# A nanobody against a Providencia ASCH domain protein, swap by swap

The starting design is a 117-residue nanobody that sits against the C-terminal portion of its target, an ASCH domain-containing protein from Providencia. All structures and binding effects described here are computed predictions, not experimental findings.

Target, possibly one domain of the protein: MKKNKNENLAILLSIKPIHANRIISGLKTIEIRRKIGQKFRENMKIFIYASSPTKKLLGSAMIDKIVIRNKSEISDIELSSACLSRKDIMNYATGIESINLIYLKNVIPINKNITISDIRALGITVPQSFCYINTLAIS

Starting nanobody: EVQLVESGGGLVQPGGSLRLSCVGSGRNFIRYSVGWYRQAPGQEPEFLARINPFLEETYADSVKGRFTISRDLAKSTVYLQMDYLKPEDTAVYYCNAENRLLREEAWGQGTQVTVSS

Here is the predicted structure of the unmutated complex.
């Protein structure tokens, strides 16, 4: 198998605490984003970081697939899986027509207290939205 | 350069418990994945457990449910809790620190564990 740069990448994804906890509990299986990175792909590992005020790494998941939807075409099932109302989506998508639906699978909680200070000590700058991590640095 | 010092080995009766410690030194120890291996005389080294900088744990099937790896980032220490010990667990136990991005690796000198009645 040919080794390439993308095989050693994971995503550190910053998410509001309520949504991060819903992902870890299994209630939220779709994460919605206005923008994603060019290297986001199926079967990529995502580390779920809960932003302020929690500021902790809560667990990991894998990207199942990424779907681009016109905001008016998001199904009721997709909204439920994202733990959002249609009103929430229309407010979130103000000024744009299409949004990214990141389907998640294989959620694994990290039941240890890994804080923003711990992440920074590894040389990782915690992002507002996301950053890439070279997995060789943590493997 | 990372240096590792193991401790906590000794003689224990079957069914007993021991906790091994691996203390790391060096500025970047927290960036290393740390694992435990063991080697009995005349045998190949055996992987037991590993904990990475994000505290994700990996276990060999042979020790799942009996051994627990943990890490105290503030103390630069990795522990191996060994429960329900058996005579076949008798070996020299080594900790290993590795950073595959930097291509750096260190081994401790080992600590003897003997399980005997």
């Amino acid at each position: 198998m040919k080794k390439n740069k993308n095989e050693n990448l994971a995503i550190l994804l910053s998410i509001k605490p309520i949504h991060a906890n819903r992902i870890i509990s299994g209630l939220k299986t779709i994460e919605i984003r206005r923008k994603i990175g060019q290297k986001f792909r199926e079967n990529m590992k995502i580390f779920i970081y809960a932003s302020s005020p929690t500021k902790k790494l809560l667990g990991s998941a894998m990207i199942d697939k990424i779907v681009i939807r016109n905001k008016s075409e998001i199904s009721d099932i997709e909204l439920s899986s994202a733990c959002l109302s249609r009103k929430d989506i229309m407010n979130y998508a103000t000024g744009i027509e299409s949004i990214n639906l990141i389907y998640l699978k294989n959620v694994i909680p990290i039941n240890k207290n890994i804080t923003i200070s711990d992440i920074r000590a590894l040389g990782i700058t915690v992002p507002q939205s996301f950053c890439y991590i070279n997995t060789l640095a943590i493997s | 350069e990372v240096q590792l010092v193991e401790s906590g080995g000794g003689l224990v009766q079957p069914g007993g418990s021991l906790r091994l410690s691996c203390v790391g030194s060096g500025r970047n120890f927290i960036r290393y994945s740390v694992g435990w291996y063991r080697q009995a005389p005349g045998q190949e080294p055996e992987f037991l457990a590993r904990i990475n900088p994000f505290l994700e744990e990996t276990y060999a099937d042979s020790v799942k449910g009996r051994f627990t790896i943990s890490r105290d980032l503030a103390k630069s220490t990795v522990y191996l809790q060994m429960d329900y010990l058996k005579p076949e667990d008798t070996a020299v136990y080594y900790c290993n620190a590795e950073n595959r991005l930097l291509r750096e690796e260190a081994w401790g000198q080992g600590t003897q564990v003997t399980v005997s009645s």

Numbering runs sequentially along each chain, without an antibody scheme. The binder's CDR2 loop supplies much of the interface. Its Phe54 lies against a hydrophobic target patch formed by Phe47, Leu57, Leu122, Ile124, Ile133 and Ile138, while its Glu56 and Glu57 form salt bridges with target Lys45 and Lys112, respectively. CDR1 rests on target Leu122, and CDR3 meets the target's tail, Leu136 to Ser139.

Each step makes one or more swaps in the baseline, the best binder design so far.

## 1. p.Ile30Arg and p.Glu104Leu

Introduced into this binder, p.Ile30Arg and p.Glu104Leu are a predicted improvement for binding. In CDR1, Ile30 leans on target Leu122, whereas the longer, polar arginine hydrogen-bonds to the backbone of target Asp118. CDR3 position 104 has no steady contact before or after. The new bond is a plausible explanation, but neither swap is tested alone. Both carry forward.

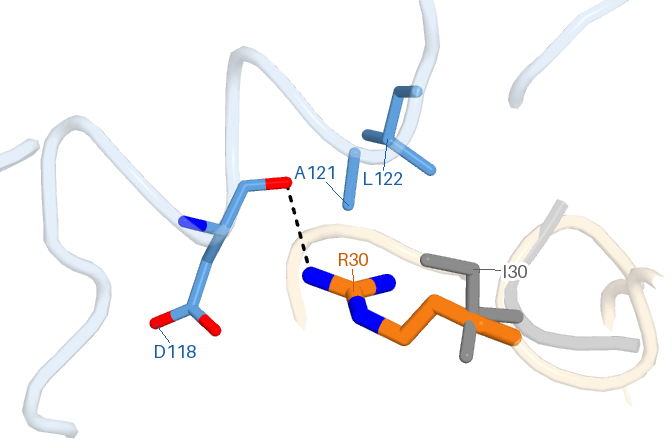
Binder swap p.Ile30Arg, with the old side chain gray, the new one orange, and target Asp118, Ala121 and Leu122 blue. Each close-up shows one of several predicted models, with close polar atoms joined by dashes; the text follows the consensus of the predictions, so the two can differ.

## 2. p.Ser33Ala, p.Asn52Ser, p.Phe54Leu and p.Leu102Arg

What is modeled here is p.Ser33Ala with p.Asn52Ser, p.Phe54Leu and p.Leu102Arg, and the set appears to enhance binding. Binder positions 33 and 52 give up hydrogen bonds to the target's tail; Ala33 only grazes target Ser139, while Ser52 rests against it. The smaller Leu54 keeps just Leu57 and Ile138 of the target patch, and CDR3 position 102 remains without a steady partner.

Elsewhere, binder Arg50 gains a hydrogen bond to the backbone of target Ser139, binder Pro53 reaches that residue too, and the binder's Leu55 backbone bonds to target Lys112. The binder loses its Glu56 contacts and Leu101 backbone bond. Smaller side chains may let CDR2 settle more favorably, though no single swap can be credited. All four enter the baseline.

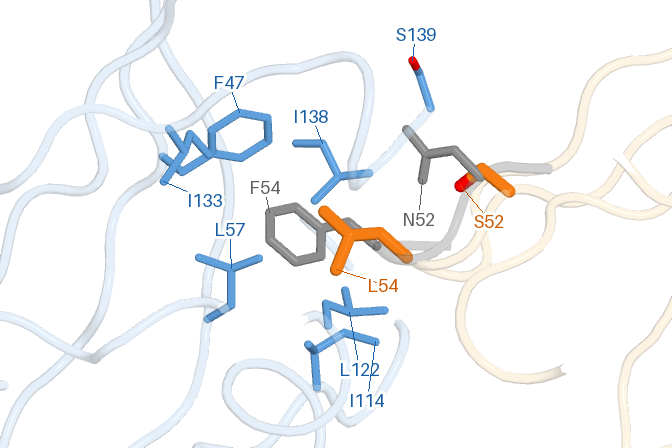
Swaps p.Phe54Leu and p.Asn52Ser, with target residues including Phe47, Leu57, Ile138 and Ser139.

## 3. p.Pro53Glu and p.Leu55Ile

Relative to the baseline, p.Pro53Glu with p.Leu55Ile is predicted to strongly disfavor complex formation. Binder Pro53 touches target Leu122, Ile138 and Ser139, and binder Leu55 meets target Lys112 and Ile114. The variant cannot be placed reliably, so its contacts are unknown. A charge beside hydrophobic residues, or altered loop geometry, could be responsible. Neither swap is kept.

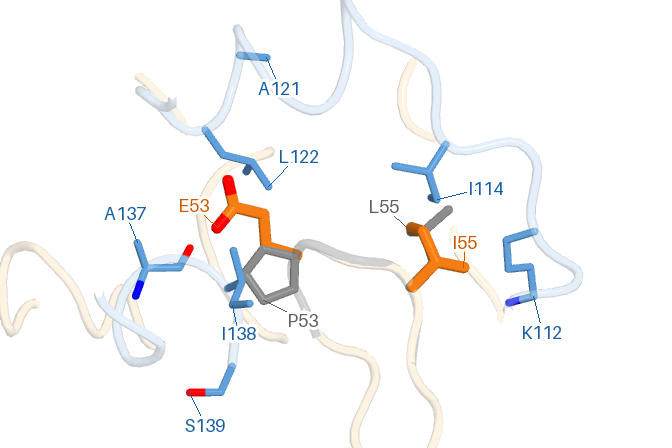
Swaps p.Pro53Glu and p.Leu55Ile laid onto the earlier pose, near target Lys112, Ile114, Leu122 and Ile138.

## 4. p.Leu55Pro

With p.Leu55Pro, the design is expected to be a better binder than the baseline. Proline lacks the backbone NH that leucine can donate, and it nestles against target Lys112 and Ile114 without the earlier hydrogen bond. Binder Ser52 and Arg100 gain bonds to the backbones of target Ile138 and Ser139, respectively, while binder Pro53 leaves target Leu122 and binder Leu54 leaves target Leu57. The rigid ring may hold CDR2 in a shape that suits the tail. Pro55 joins the baseline.

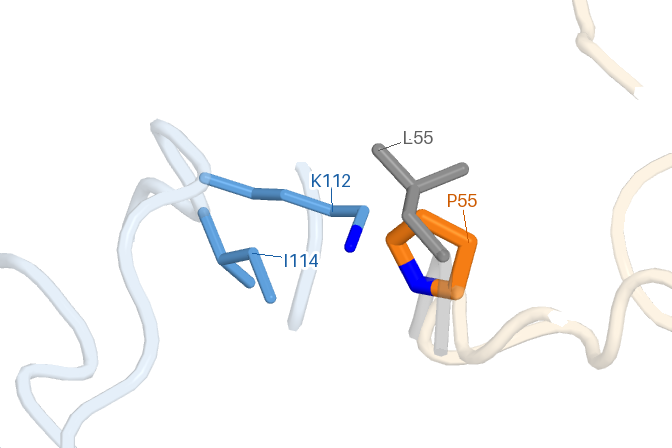
Swap p.Leu55Pro beside target Lys112 and Ile114.

## 5. p.Ser52Thr and p.Leu54Phe

Introduced together, p.Ser52Thr and p.Leu54Phe are a large setback for predicted binding. In the baseline, binder Ser52 bonds to the tail's backbone and binder Leu54 lies against target Ile114 and Ile138. No dependable arrangement emerges for the variant. Phenylalanine fits at 54 in the starting design, so size alone is an incomplete explanation: the altered loop may no longer accommodate it, or threonine's methyl group may crowd the tail. The baseline stands.

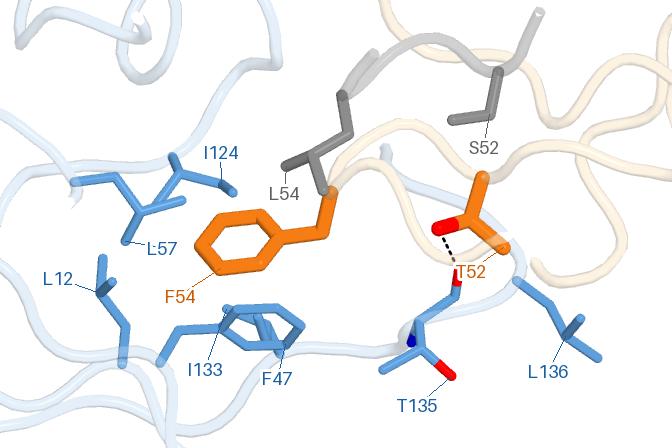
Swaps p.Leu54Phe and p.Ser52Thr, with target residues including Phe47, Leu57, Ile133 and Leu136.

## 6. p.Leu54Ser and p.Pro55Gln

Modeled in this case are p.Leu54Ser and p.Pro55Gln, which appear to impair binding severely. The original pair covers target Lys112, Ile114 and Ile138, and the variant's placement is uncertain. These polar replacements plausibly sacrifice both hydrophobic contact and loop stiffness. Both are dropped.

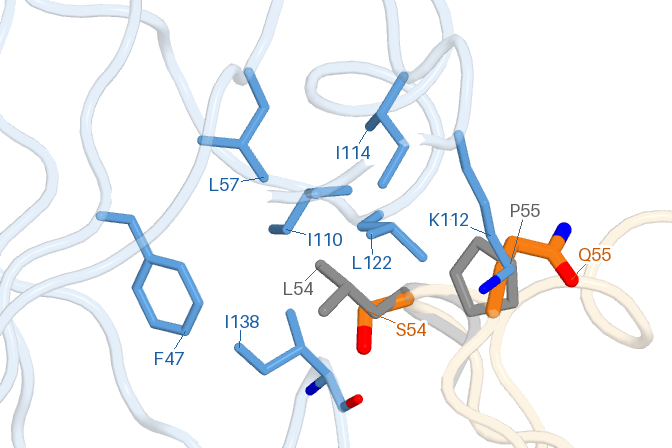
Swaps p.Leu54Ser and p.Pro55Gln overlaid on the earlier pose, near target Lys112, Ile114 and Ile138.

## 7. p.Arg31Tyr

Relative to the baseline, p.Arg31Tyr seems in the model to greatly disfavor complex formation. In CDR1, Arg31 lies along target Leu122 and hydrogen-bonds to the backbone of target Ala121. Tyrosine keeps the former contact but loses the bond, and binder Leu101 also parts from target Asn134. This single swap suggests that touching the helix is not enough, and that arginine's flexible reach to a backbone carbonyl matters. Arg31 stays.

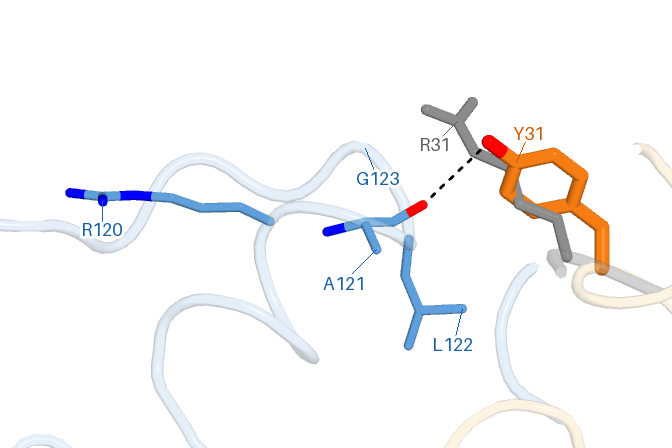
Swap p.Arg31Tyr beside target Arg120, Ala121, Leu122 and Gly123.

## 8. p.Leu104Arg

With p.Leu104Arg in the binder, predicted binding is about on par with the baseline. Neither side chain engages the target consistently, which probably explains why exchanging a hydrophobic residue for a charged one matters so little. The baseline keeps Leu104.

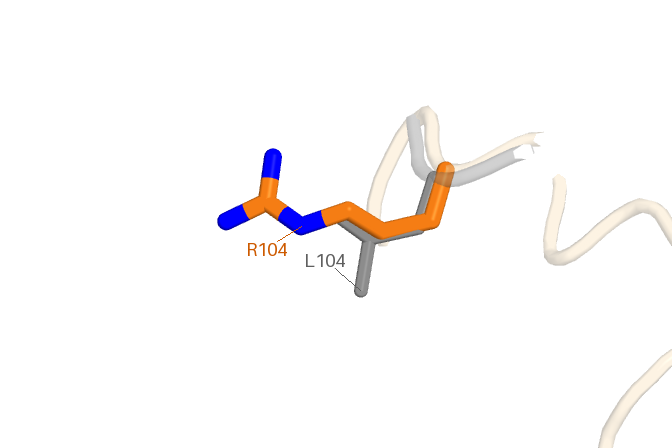
Swap p.Leu104Arg, with no target residue close enough to be drawn.

## 9. p.Arg30Lys and p.Leu54Lys

Introduced into this binder, p.Arg30Lys and p.Leu54Lys are a major computed setback for binding. By now, binder Arg30 rests on target Leu122, while binder Leu54 meets target Ile114 and Ile138. The variant yields no trustworthy contacts. Position 30 keeps its charge, so a new charge against the isoleucines is the likelier problem, although this step cannot separate the swaps. Neither carries forward.

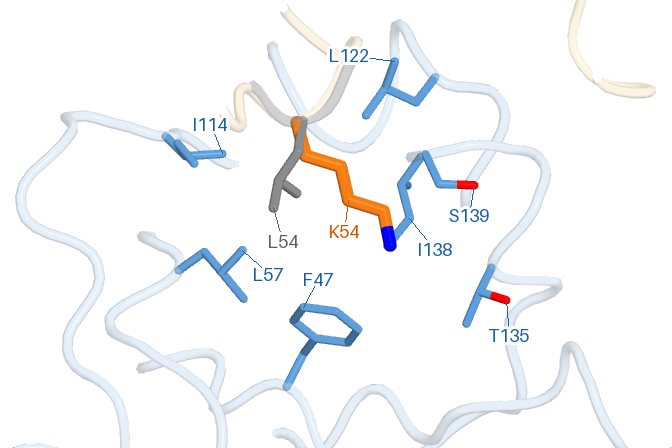
Swap p.Leu54Lys laid onto the earlier pose, near target Leu57, Ile114 and Ile138.

## 10. p.Leu101Arg

What is modeled here is p.Leu101Arg, and it appears to impair binding sharply. In CDR3, Leu101 fits against target Asn134, Leu136 and Ala137; with arginine, the binder finds no convincing position. A compact nonpolar side chain probably suits this largely hydrophobic stretch better than a long, charged one that is costly to remove from water. Leu101 remains.

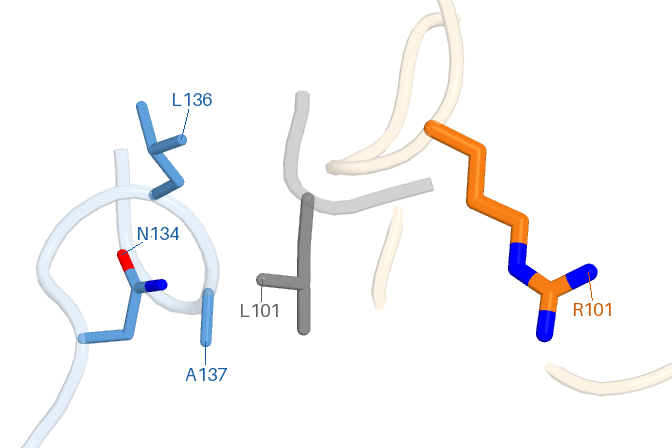
Swap p.Leu101Arg overlaid on the earlier pose, beside target Asn134, Leu136 and Ala137.

## 11. p.Leu54Arg

Compared with the baseline, p.Leu54Arg is predicted to strongly disfavor complex formation. Replacing the leucine that contacts target Ile114 and Ile138 is enough by itself to leave the binding geometry unresolved. This supports the inference from steps 6 and 9 that binder position 54 needs a nonpolar side chain. The swap is discarded.

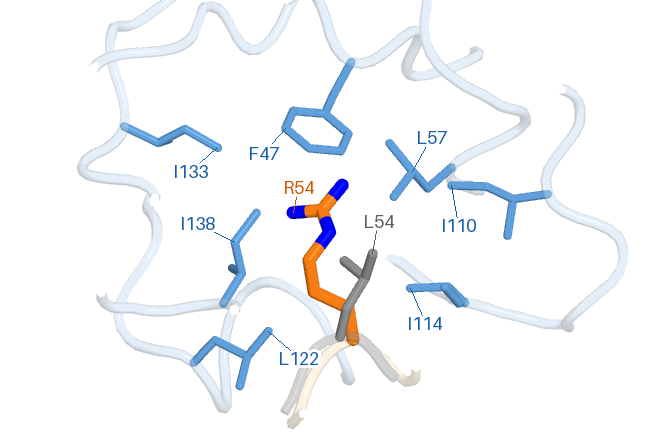
Swap p.Leu54Arg laid onto the earlier pose, near target Ile110, Ile114 and Ile138.

## 12. p.Ser52Thr, p.Pro53Thr, p.Leu54Phe and p.Leu101Phe

With p.Ser52Thr, p.Pro53Thr, p.Leu54Phe and p.Leu101Phe, the design is expected to be a far poorer binder than the baseline. All the original residues touch the target between Asn134 and Ser139, and their replacements cannot be located with confidence. The set includes the unfavorable pair from step 5, so it says little about binder Thr53 or Phe101 individually. None is kept.

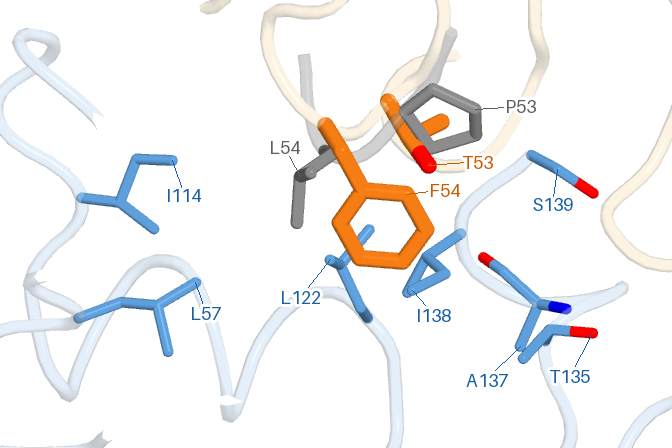
Swaps p.Leu54Phe and p.Pro53Thr overlaid on the earlier pose, near target Ile114, Ile138 and Ser139.

## 13. p.Arg31Val, p.Ser52Arg, p.Pro55Asn and p.Leu101Phe

Introduced together, p.Arg31Val, p.Ser52Arg, p.Pro55Asn and p.Leu101Phe are a large predicted setback for binding. They alter all three binder loops, and no reliable complex results. Valine cannot reproduce arginine's side-chain bond to target Ala121, arginine may crowd serine's place beside target Ile138, and asparagine removes proline's constraint near target Ile114. Any of these could contribute, as could the aromatic ring at binder position 101. The baseline is unchanged.

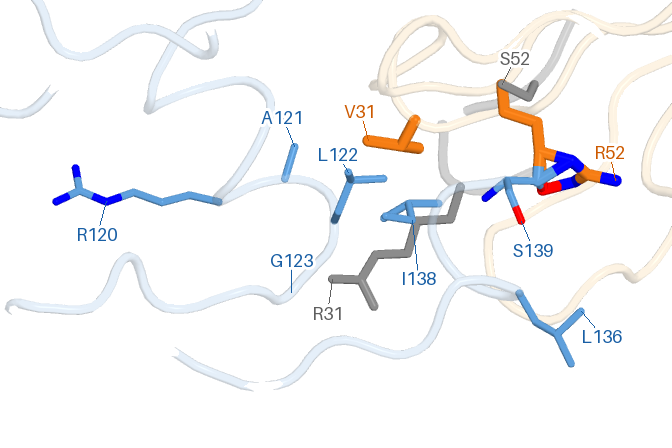
Swaps p.Arg31Val and p.Ser52Arg, with target residues including Ala121, Leu122, Ile138 and Ser139.

## 14. p.Ser52Tyr

The swap modeled here is p.Ser52Tyr, and it appears to impair binding greatly. Binder Ser52 sits against target Ser139 and bonds to the backbone of target Ile138; where the variant sits is unclear. Tyrosine also has a hydroxyl, but carries it beyond a bulky ring, probably too far out for this close approach. Ser52 stays.

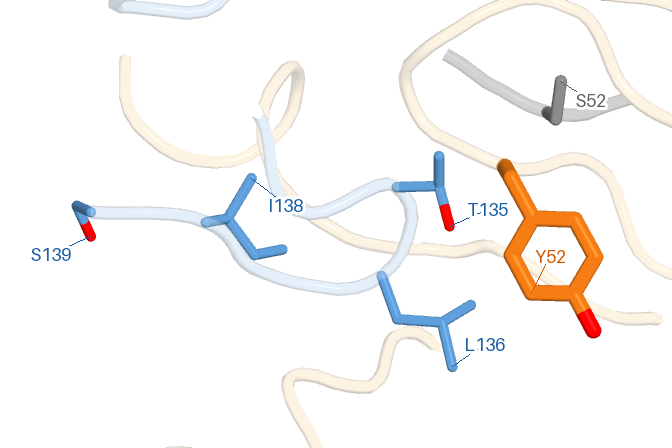
Swap p.Ser52Tyr with target Thr135, Leu136, Ile138 and Ser139.

## 15. p.Pro53Ile and p.Leu101Tyr

Relative to the baseline, p.Pro53Ile with p.Leu101Tyr seems to heavily disfavor the modeled complex. Binder Pro53 touches target Ile138 and Ser139, and binder Leu101 covers the stretch just before them. The variant has no well-defined placement. Isoleucine preserves nonpolar character, so lost proline geometry or added bulk at either site are possible causes. Both swaps are set aside.

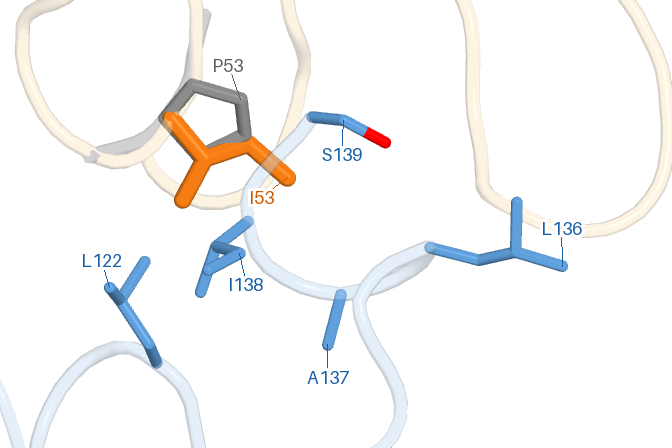
Swap p.Pro53Ile laid onto the earlier pose, near target Leu122, Ile138 and Ser139.

## 16. p.Ser52Leu, p.Leu54Tyr, p.Arg100Trp and p.Leu101Tyr

With p.Ser52Leu, p.Leu54Tyr, p.Arg100Trp and p.Leu101Tyr, the prediction is a much poorer binder than the baseline. The set replaces binder residues that bond to the backbones of target Ile138 and Ser139, and turns both contacting leucines into aromatics. Lost bonds and crowding are reasonable guesses, but there is no credible bound structure to check them against. None carries forward.

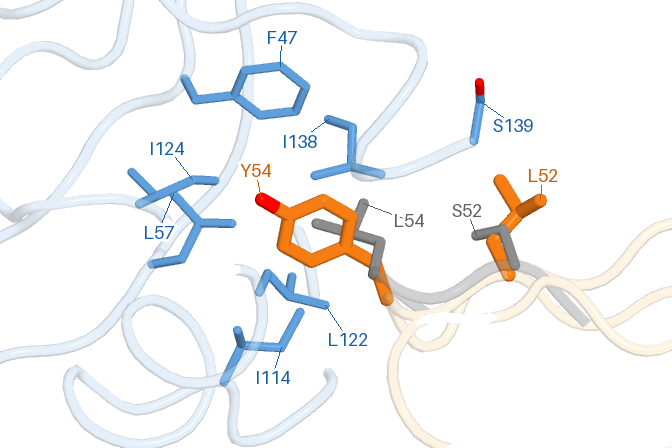
Swaps p.Leu54Tyr and p.Ser52Leu overlaid on the earlier pose, near target Ile114, Ile138 and Ser139.

## 17. p.Arg31Met, p.Leu54Val, p.Pro55Glu and p.Leu101Trp

Introduced into this binder, p.Arg31Met, p.Leu54Val, p.Pro55Glu and p.Leu101Trp are a severe setback for computed binding. The nanobody shifts. Its Met31 touches target Asp118 and Leu122 without the bond to Ala121, its Val54 adds target Ile110, and its Glu55 keeps only target Lys112. Its Trp101 retains target Ala137 but trades Asn134 and Leu136 for Leu122 and Gly123.

Binder Arg30 and Pro53 gain hydrogen bonds around target Lys112, while binder Ser52 loses its bond to the tail. The new contacts apparently fail to compensate for the old arrangement, and the baseline holds.

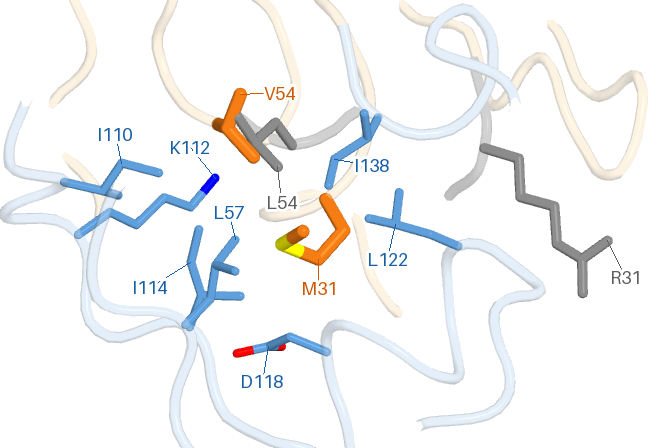
Swaps p.Leu54Val and p.Arg31Met, with target residues including Ile110, Ile114, Asp118 and Leu122.

## The resulting design

The overall best is the design from step 4, which has a confidently modeled interface and is predicted to bind far better than the start. It carries p.Ile30Arg, p.Ser33Ala, p.Asn52Ser, p.Phe54Leu, p.Leu55Pro, p.Leu102Arg and p.Glu104Leu.

Final nanobody: EVQLVESGGGLVQPGGSLRLSCVGSGRNFRRYAVGWYRQAPGQEPEFLARISPLPEETYADSVKGRFTISRDLAKSTVYLQMDYLKPEDTAVYYCNAENRLRRLEAWGQGTQVTVSS

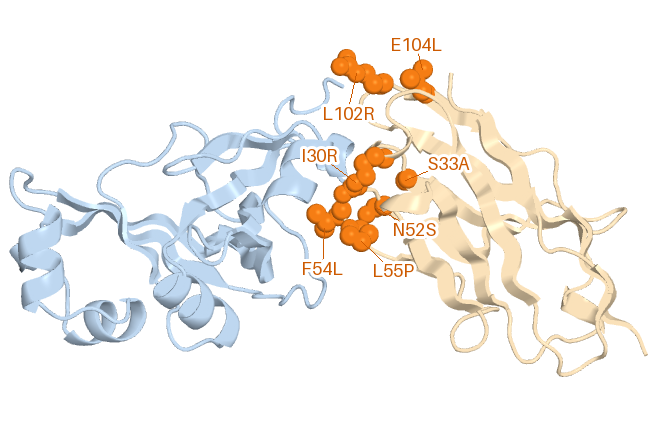
The whole final complex, with the target pale blue, the binder pale orange and side chains that differ from the start as orange spheres.

## What this target wants from a binder

The predictions favor hydrogen bonds to the target's backbone, flanked by moderately sized nonpolar side chains. Binder Arg50, Arg100 and the small Ser52 hold the backbone of target Ile138 and Ser139, while binder Arg31 reaches that of target Ala121. Leucine suits binder position 54, against target Ile114 and Ile138, and position 101, against target Asn134, Leu136 and Ala137. Proline is favored at binder position 55 and perhaps at 53, which is never changed alone. Binder Glu57 pairs with target Lys112, though its importance, like that of binder Arg50, is untested.

In the binder, the predictions argue most directly against arginine at 54 or 101 and tyrosine at 31 or 52. Other polar residues at 54 and aromatics at 101 also look risky, but appear only in combined swaps. Position 104, without steady target contact, accepts leucine or arginine about equally.